# Shaping a minibinder against an AlpA-family regulator

The target is an AlpA-family transcriptional regulator from Sutterella, possibly a single domain of the full protein.

Target sequence: MTKKKPTENEVNGLDQGRPAQHSEKAGFPFFYLRLRMVCEITGLSKTTVYEYSRNDPDFPKPVKLGATCTAWRSDELAAWMDSRPRALMEGMA

The binder is a helical miniprotein of 87 residues, starting from this sequence: SEEAEELFEAVEILRRYARDPIFREVVEYLEQYLREVSSREELEQLAINAIFLFRVLERLAKDPKEKRKLRKARRKVRRLLERIRAA

Folding the sequences together gives this model.
Amino acid sequence: MTKKKPTENEVNGLDQGRPAQHSEKAGFPFFYLRLRMVCEITGLSKTTVYEYSRNDPDFPKPVKLGATCTAWRSDELAAWMDSRPRALMEGMA
Amino acid sequence: SEEAEELFEAVEILRRYARDPIFREVVEYLEQYLREVSSREELEQLAINAIFLFRVLERLAKDPKEKRKLRKARRKVRRLLERIRAA
């Protein structure tokens, strides 16, 4: 069906009781992505995302937003995807 | 600047196709920062973030015409990013 993602509430996790001091000079937007969204935008399986999170030094480390809420920062994931060996000027152009 | 204007045009495309509240919030952030962008480094980061959102929307799009428009815009921002980095 048309269910995109359970996304709006997870984005609000940016201010869920954590001081946003890390963004006091925030010229750069970011938000938190839960596993399902990470899989959808990277094309990786859930198992692979966890494996990369644990074992790949270049993959973003997940952040715990609460006892059972693990997420990845959108800006870190964007940087990781931008840095893949298939740079945007390769192969397709 | 010319690069900021090009990126703003691409962000308008993101706004058109970002129907989910999550994605509309991201577009809103990009628009806010673009109105105040003053450095090449900031512009570079905004372009990277825009490319990322394009990839998300392309993945979720069901209409082939929508996919093509999103992909074309993303590729344009990729070229813009290359220009920003080369300077």
């Amino acid at each position: 069906m048309t269910k995109k993602k359970p996304t709006e509430n997870e984005v609000n996790g940016l201010d869920q009781g954590r001081p946003a001091q890390h963004s006091e000079k925030a010229g750069f937007p970011f938000f938190y992505l839960r596993l399902r969204m990470v899989c959808e935008i990277t094309g990786l399986s859930k198992t692979t995302v966890y494996e990369y999170s644990r074992n790949d030094p270049d993959f973003p480390k997940p952040v715990k937003l609460g006892a059972t809420c693990t997420a990845w920062r959108s800006d870190e994931l964007a940087a990781w995807m931008d840095s893949r060996p298939r740079a945007l000027m390769e192969g397709m152009a | 600047s010319e690069e900021a204007e090009e990126l703003f045009e691409a962000v308008e495309i993101l706004r058109r196709y970002a129907r989910d509240p999550i994605f509309r919030e991201v577009v809103e952030y990009l628009e806010q920062y673009l109105r105040e962008v003053s450095s090449r480094e900031e512009l570079e980061q905004l372009a990277i973030n825009a490319i990322f959102l394009f990839r998300v929307l392309e993945r979720l799009a069901k209409d082939p015409k929508e996919k093509r428009k999103l992909r074309k815009a993303r590729r344009k921002v990729r070229r813009l990013l290359e220009r920003i980095r080369a300077a």

The site combines a loop, including target F28, P29 and F31, with a helical surface. There, target I41, L77, A78 and M81 form a hydrophobic patch bordered by the acidic E40 and D82. The binder's helix 2 lies along the loop, helix 3 crosses the patch, and helix 4 reaches D82.

All structures and outcomes here are computed, and none has been confirmed by experiment. Each variant is made from, and compared with, the best design so far, called the working design.

## Around the edges of the site

Is R59D a neutral change for binding? No, it is predicted to be detrimental. Binder R59, on helix 3, rests against target E40 and hydrogen-bonds to its backbone. With aspartate, the model finds no reliable arrangement for the complex. The short side chain probably cannot reach that backbone, and it brings negative charge near a glutamate.

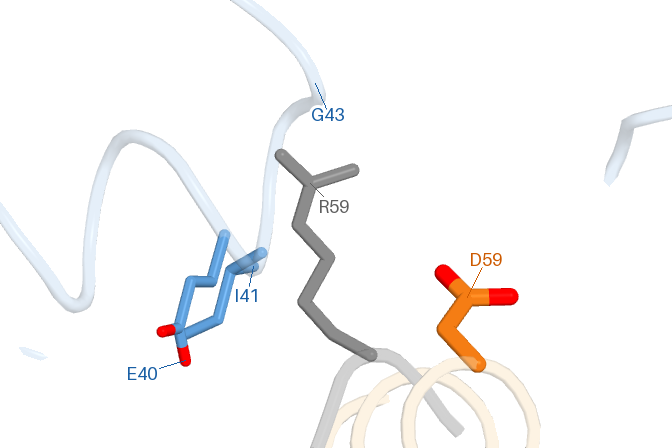
R59D near target E40 and I41, with the old side chain gray, the new one orange and the target's residues blue. Each close-up shows one of several predicted models, with close polar atoms joined by dashes; the discussion ignores those that don't recur across predictions.

Imagine a binder that differs only by Y29M, F52I and R78E. How would its affinity compare? It is predicted to be roughly unchanged. Binder M29 keeps the tyrosine's contact with target P29, and position 78 has no lasting contact either way. Binder I52 still meets target I41, S74, L77 and A78 but misses L33 and M81, and in the shifted pose binder R55 also leaves M81. A smaller hydrophobic residue seems tolerable at 52, at least in this company.

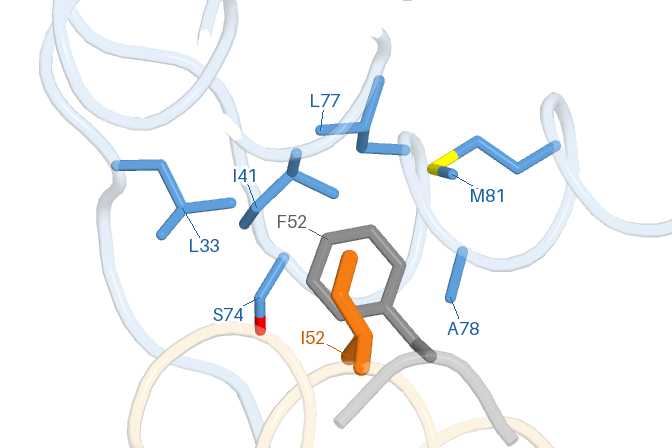
F52I among target L33, I41, S74, L77, A78 and M81.

Is R78F expected to increase affinity? No, no change is expected. The pose moves, but neither arginine nor phenylalanine at this helix 4 position holds on to the target. A hydrophobic ring has little to offer without a surface to cover.

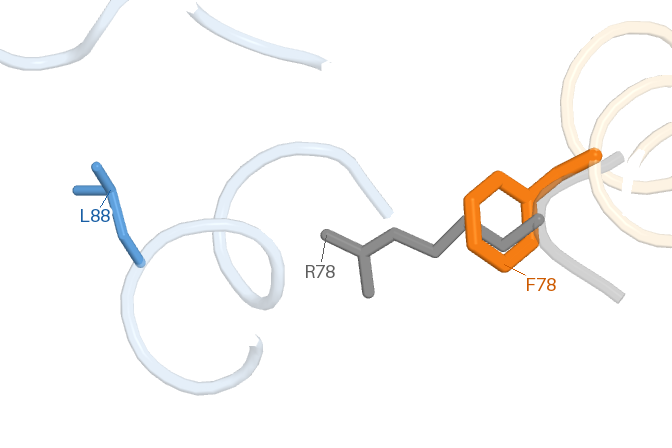
R78F with target L88.

What is the expected affinity change for Y33W? None to speak of. Binder Y33, on helix 2, hydrogen-bonds to the backbone of target A26 and lies against G27, F28 and P29. Tryptophan retains only F28, in an altered pose. The contacts do not explain why these losses cost so little.

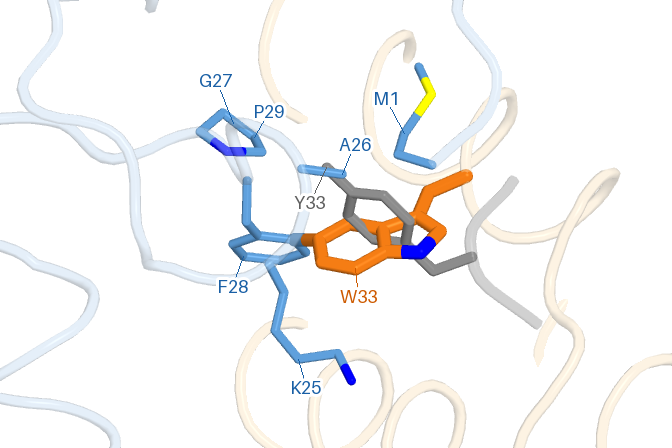
Y33W beside the target loop from K25 to P29.

How does a variant with I22A, E25D and L60F bind, compared with the working design? In the prediction, about as well. Binder positions 22 and 25 make no steady contact before or after, while binder F60 reaches target M37. As the pose adjusts, binder L30 gains target P29 and binder R55 loses target M81, so gains and losses may cancel.

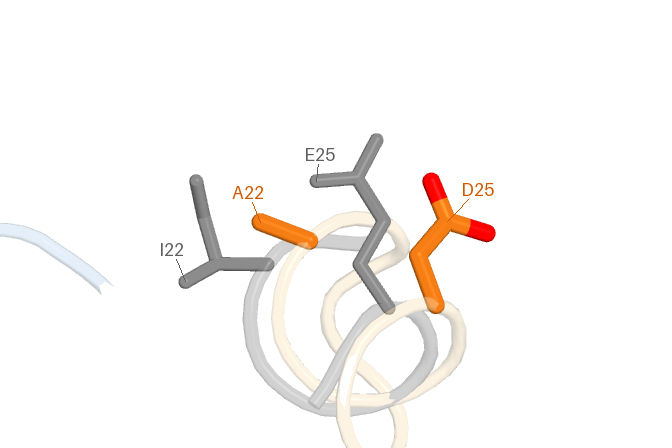
I22A and E25D, with the old binder laid onto the new pose and no target residue close enough to draw.

## The hydrophobic patch and its acidic border

Would you keep a variant with F52Y, R55K and R59Y? Drop it, because predicted binding suffers. No dependable complex emerges after these helix 3 edits, which disturb binder F52 in the patch, R55 against target M81 and R59 at target E40. Burying a hydroxyl at 52 could be costly, but the blame cannot be divided among the three.

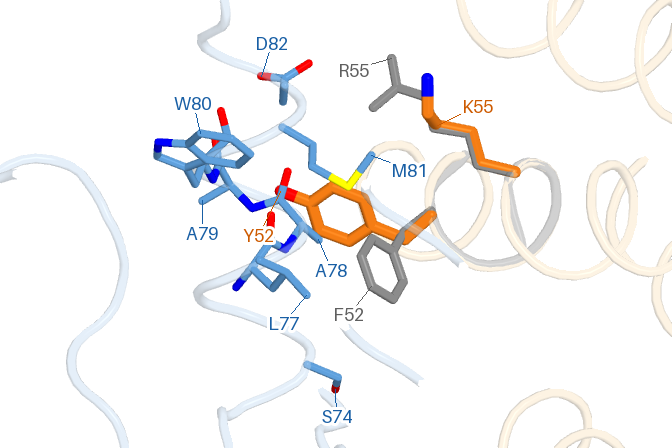
F52Y and R55K laid onto the earlier pose, near target L77, A78 and M81.

Are I22L, V56E and R78K neutral together? No, they are computed to be detrimental, and the binder's placement becomes uncertain. Of the original residues, only binder V56 has a steady partner, target I41. Putting a charge against that hydrophobic side chain is the likeliest cause, although V56E is not tested alone.

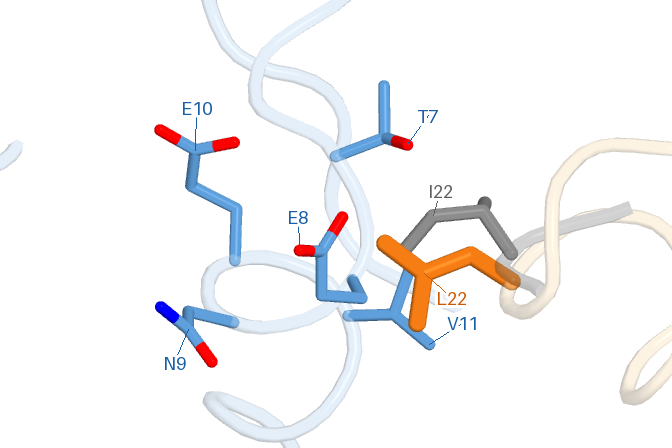
I22L laid onto the earlier pose, near target T7 to V11.

Suppose the binder carries D20T, L60K and R85Y. How would its affinity compare? The prediction is lower, with no convincing binding arrangement. Binder D20 and L60 have no regular contacts to lose, but R85, on helix 4, forms a salt bridge with target D82 that tyrosine cannot make. That loss may matter, as may the new charge at 60.

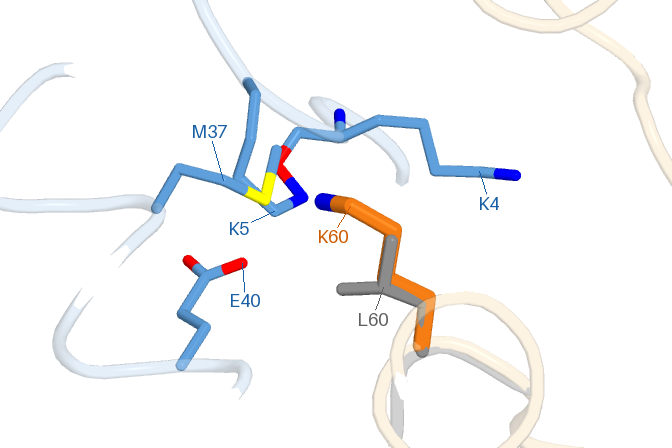
L60K laid onto the earlier pose, near target M37 and E40.

Is I48R expected to raise affinity? No, a decrease is expected. Binder I48, on helix 3, sits against target A78 and D82. Arginine might look like a partner for that aspartate, yet the model can no longer place the binder with confidence. The spot probably suits compact hydrophobic packing better than a long, charged side chain.

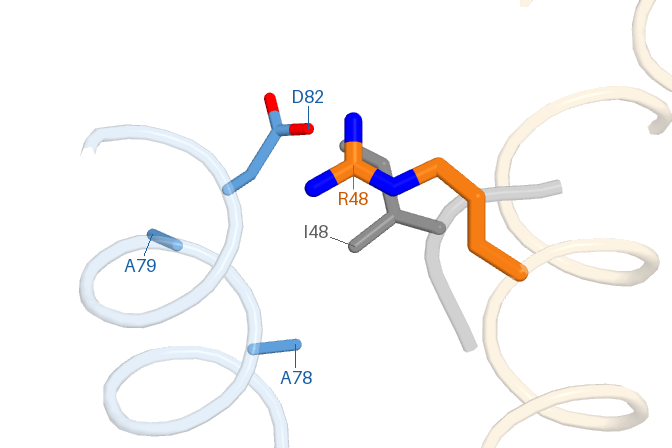
I48R beside target A78, A79 and D82.

What affinity change is expected from F52H, E82D and R85P? A decrease, and the modelled complex becomes unreliable. Histidine makes binder position 52 more polar within the patch. Proline at binder 85 removes the salt bridge to target D82 and may distort helix 4, whereas binder E82 has no steady contact to lose. Either F52H or R85P could account for the result.

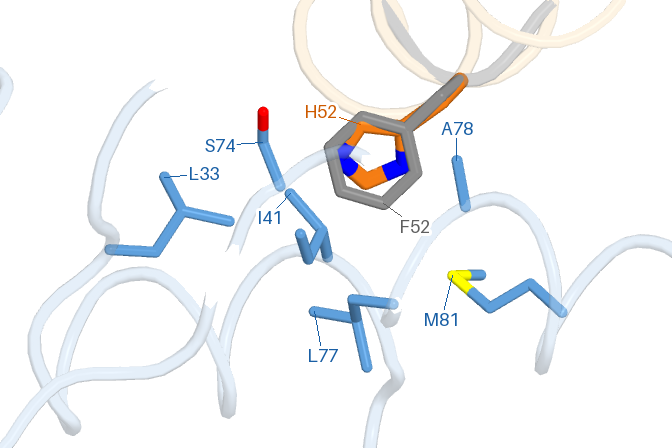
F52H laid onto the earlier pose, among target L33, I41, L77 and M81.

How does the F52Q variant bind relative to the working design? More weakly, the model predicts, with no well-defined pose. Binder F52 contacts target L33, I41, S74, L77, A78 and M81, a mostly nonpolar surface that offers an amide few partners. This single edit, alongside the tolerated isoleucine, suggests that position 52 needs hydrophobic character more than it needs a ring.

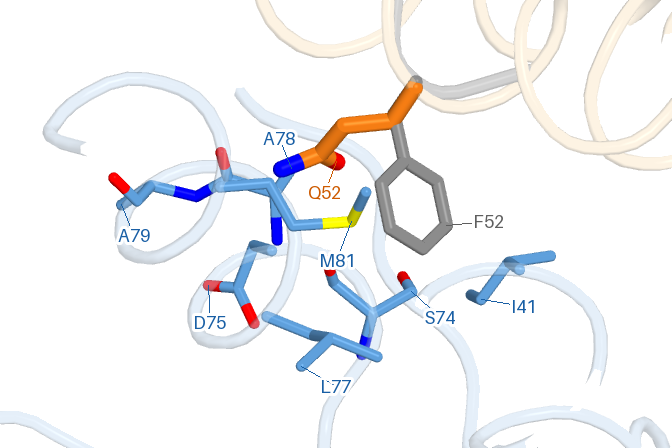
F52Q laid onto the earlier pose, near target I41, L77, A78 and M81.

Would you keep or drop a variant with E28S, R59H and R78E? Either way, predicted binding hardly shifts, so the working design stays. Binder positions 28 and 78 remain without stable contacts. Binder H59 gives up the hydrogen bond to target E40 and leans on I41. That bond thus appears dispensable, which points toward charge as the earlier problem with R59D.

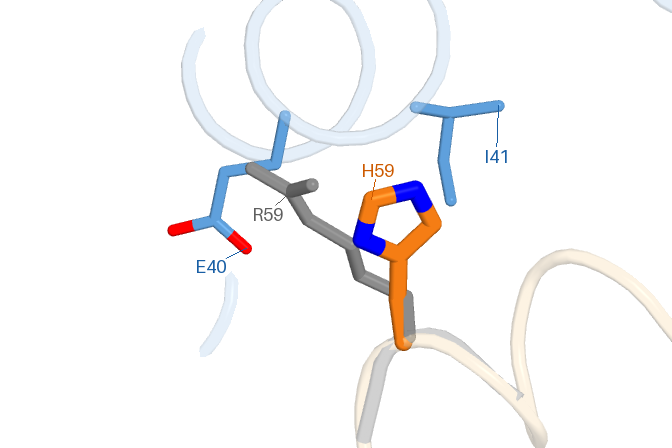
R59H near target E40 and I41, with the old binder laid onto the new pose.

## Between the target's loop and helices

Is N49Y a neutral change? No, it is predicted to be highly beneficial, and the variant becomes the working design. Binder N49, on helix 3, only grazes target P29, D75 and A78. Tyrosine lies against F28, P29, S74, D75 and A78, and hydrogen-bonds to S74 and the backbone of P29. It appears to fill a gap between loop and helix, with the ring supplying surface and the hydroxyl finding polar partners. The pose shifts too: binder L30 gains target P29, binder Y33 loses it, and binder I48 leaves target A78.

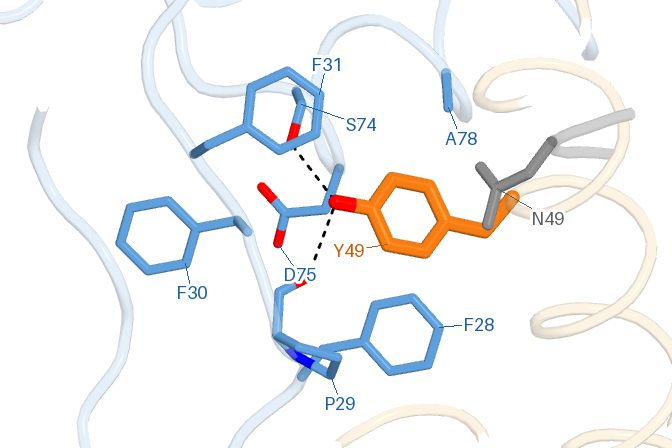
N49Y among target F28, P29, S74, D75 and A78.

Picture this design with I22V, Y49L and L81A. How would its affinity compare? It is predicted to be far lower, with no trustworthy pose. Binder I22 and L81 only brush the target, so replacing Y49 is the main suspect. Leucine has neither its reach nor its hydroxyl, though the other edits could also weaken the binder's own packing.

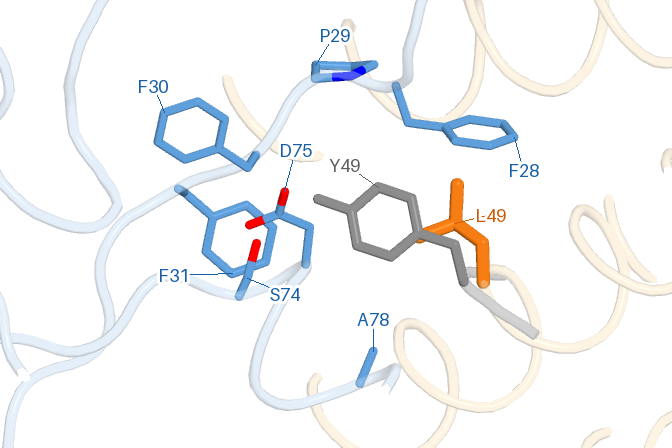
Y49L among target F28, P29, S74, D75 and A78.

Is L53E expected to strengthen binding? No, a large decrease is expected. Binder L53, on helix 3, rests on target F31, and with glutamate the model fails to settle on a complex. Pressing a carboxylate against a nonpolar ring probably strips away its water without compensation.

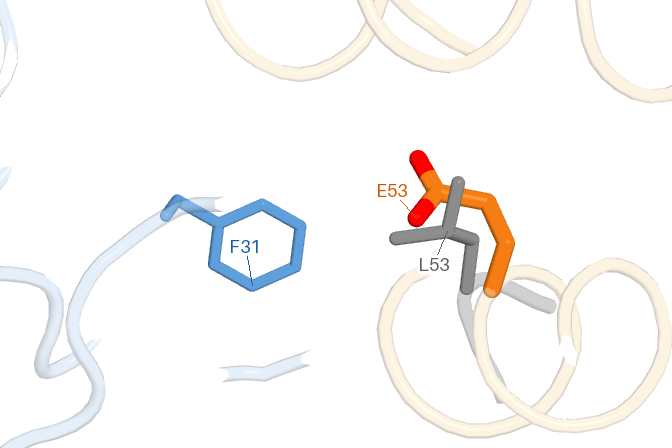
L53E beside target F31.

## Along the target's N-terminal stretch

What is the expected affinity change for D20E? An increase, and the edit is carried forward alongside N49Y. Binder D20, in the loop before helix 2, touches target L14 in the current pose. Glutamate keeps that contact and adds a hydrogen bond to target N12, plausibly through its extra reach. Nearby, binder I22 meets target P19, and binder E25 hydrogen-bonds to the backbone of target A20.

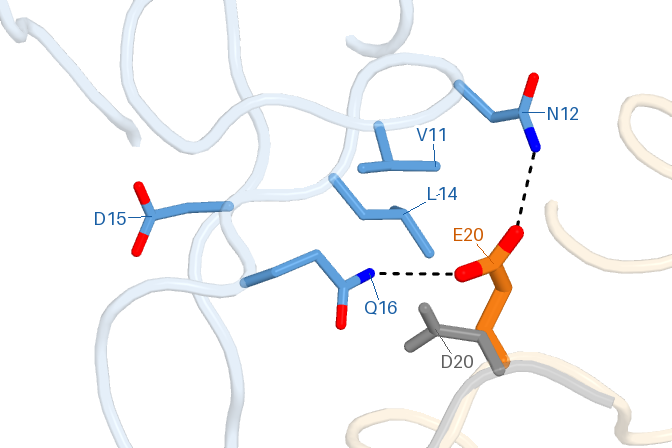
D20E near target N12, L14 and D15.

How does a variant with Y29M, Q45G and R55Y bind, compared with the working design? Far more weakly, by prediction. Binder M29 keeps target P29 but loses H22, and binder Y55 settles against target I41. Binder G45 scarcely reaches target F28, which glutamine covered, and glycine may also loosen helix 3. Farther off, binder E20 loses target N12 and L14, and binder I22 loses target A20.

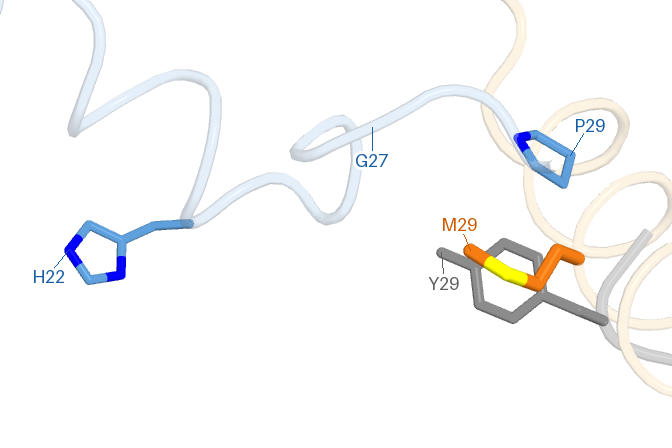
Y29M near target H22, G27 and P29.

Would you keep a variant with E25Q, Y29M and R55Y? Keep it: predicted binding improves, and all three edits join the working design. Binder Q25 releases target A20, and binder M29 again holds only target P29. Binder Y55 contacts target I41 and hydrogen-bonds to its backbone, where arginine only skimmed the surface. In the new pose, binder Y33 gains target K25 and P29, and the backbone of binder E36 bonds to K25. Binder E20 and I22 lose their contacts with target N12, L14 and P19.

This variant shares two edits with the previous one, which makes Q45G the likely liability there. E25Q may also help here, so no single edit earns the credit.

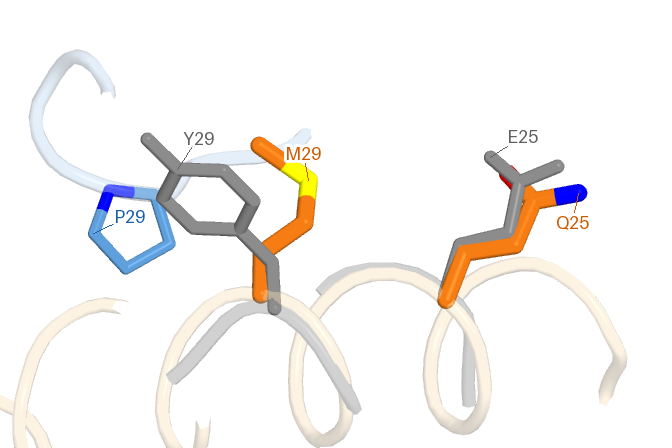
Y29M and E25Q with target P29, the old binder laid onto the new pose.

Are E36R, I48Y and Y49R neutral together? No, they are predicted to be strongly detrimental, leaving no credible pose. Binder R49 replaces the ring wedged between target F28, P29 and A78, and Y48 adds bulk beside target D82. Binder R36 puts positive charge next to target K25. Losing Y49 is a plausible main cause, though it is not isolated.

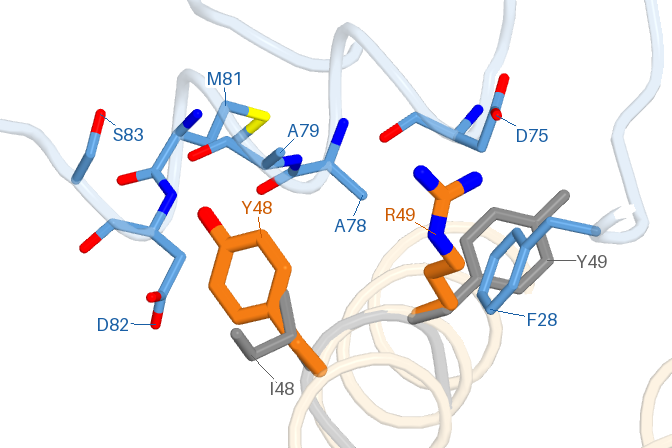
Y49R and I48Y laid onto the earlier pose, near target F28, D75, A78 and D82.

## What this target wants

The best design overall carries D20E, E25Q, Y29M, N49Y and R55Y. It has a confidently modelled interface and is predicted to bind far better than the start.

Final sequence: SEEAEELFEAVEILRRYAREPIFRQVVEMLEQYLREVSSREELEQLAIYAIFLFYVLERLAKDPKEKRKLRKARRKVRRLLERIRAA

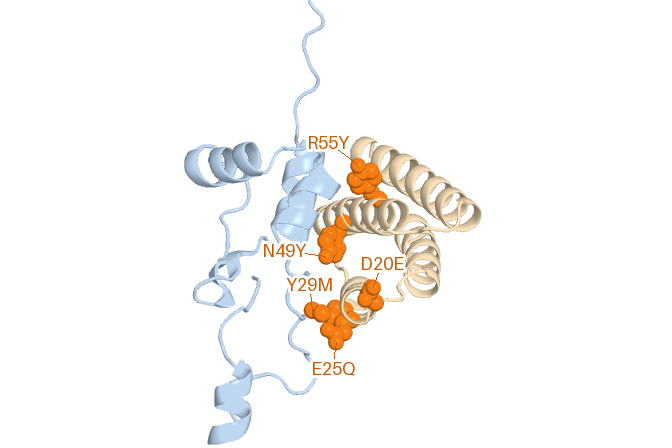
The whole final complex, with the target pale blue, the binder pale orange and side chains that differ from the start as orange spheres.

The predictions favor an interface centered on the binder's helix 3. Tyrosine at 49 gives the clearest gain, joining target F28 and P29 to the helix bearing S74 and A78. Around it, the model prefers hydrophobic residues: phenylalanine at 52 in the patch, leucine at 53 against target F31, isoleucine at 48 and, less certainly, valine at 56 against target I41. Binder Q45 seems worth retaining over target F28, and Y55 suits target I41 as part of a combined change.

Helix 2 covers the target loop more forgivingly, accepting methionine at 29 and either tyrosine or tryptophan at 33. Glutamate at binder 20 helps when introduced, although its contacts do not persist, and binder position 78 appears to matter little. At the border, the final model pairs binder R59 with target E40, binder R85 with target D82, and binder E42 with target K25.

The predictions argue against charged or polar replacements at binder 48, 52, 53 and probably 56, and against aspartate at 59. On the evidence of combined edits, they also discourage glycine at 45 and giving up the tyrosine at 49.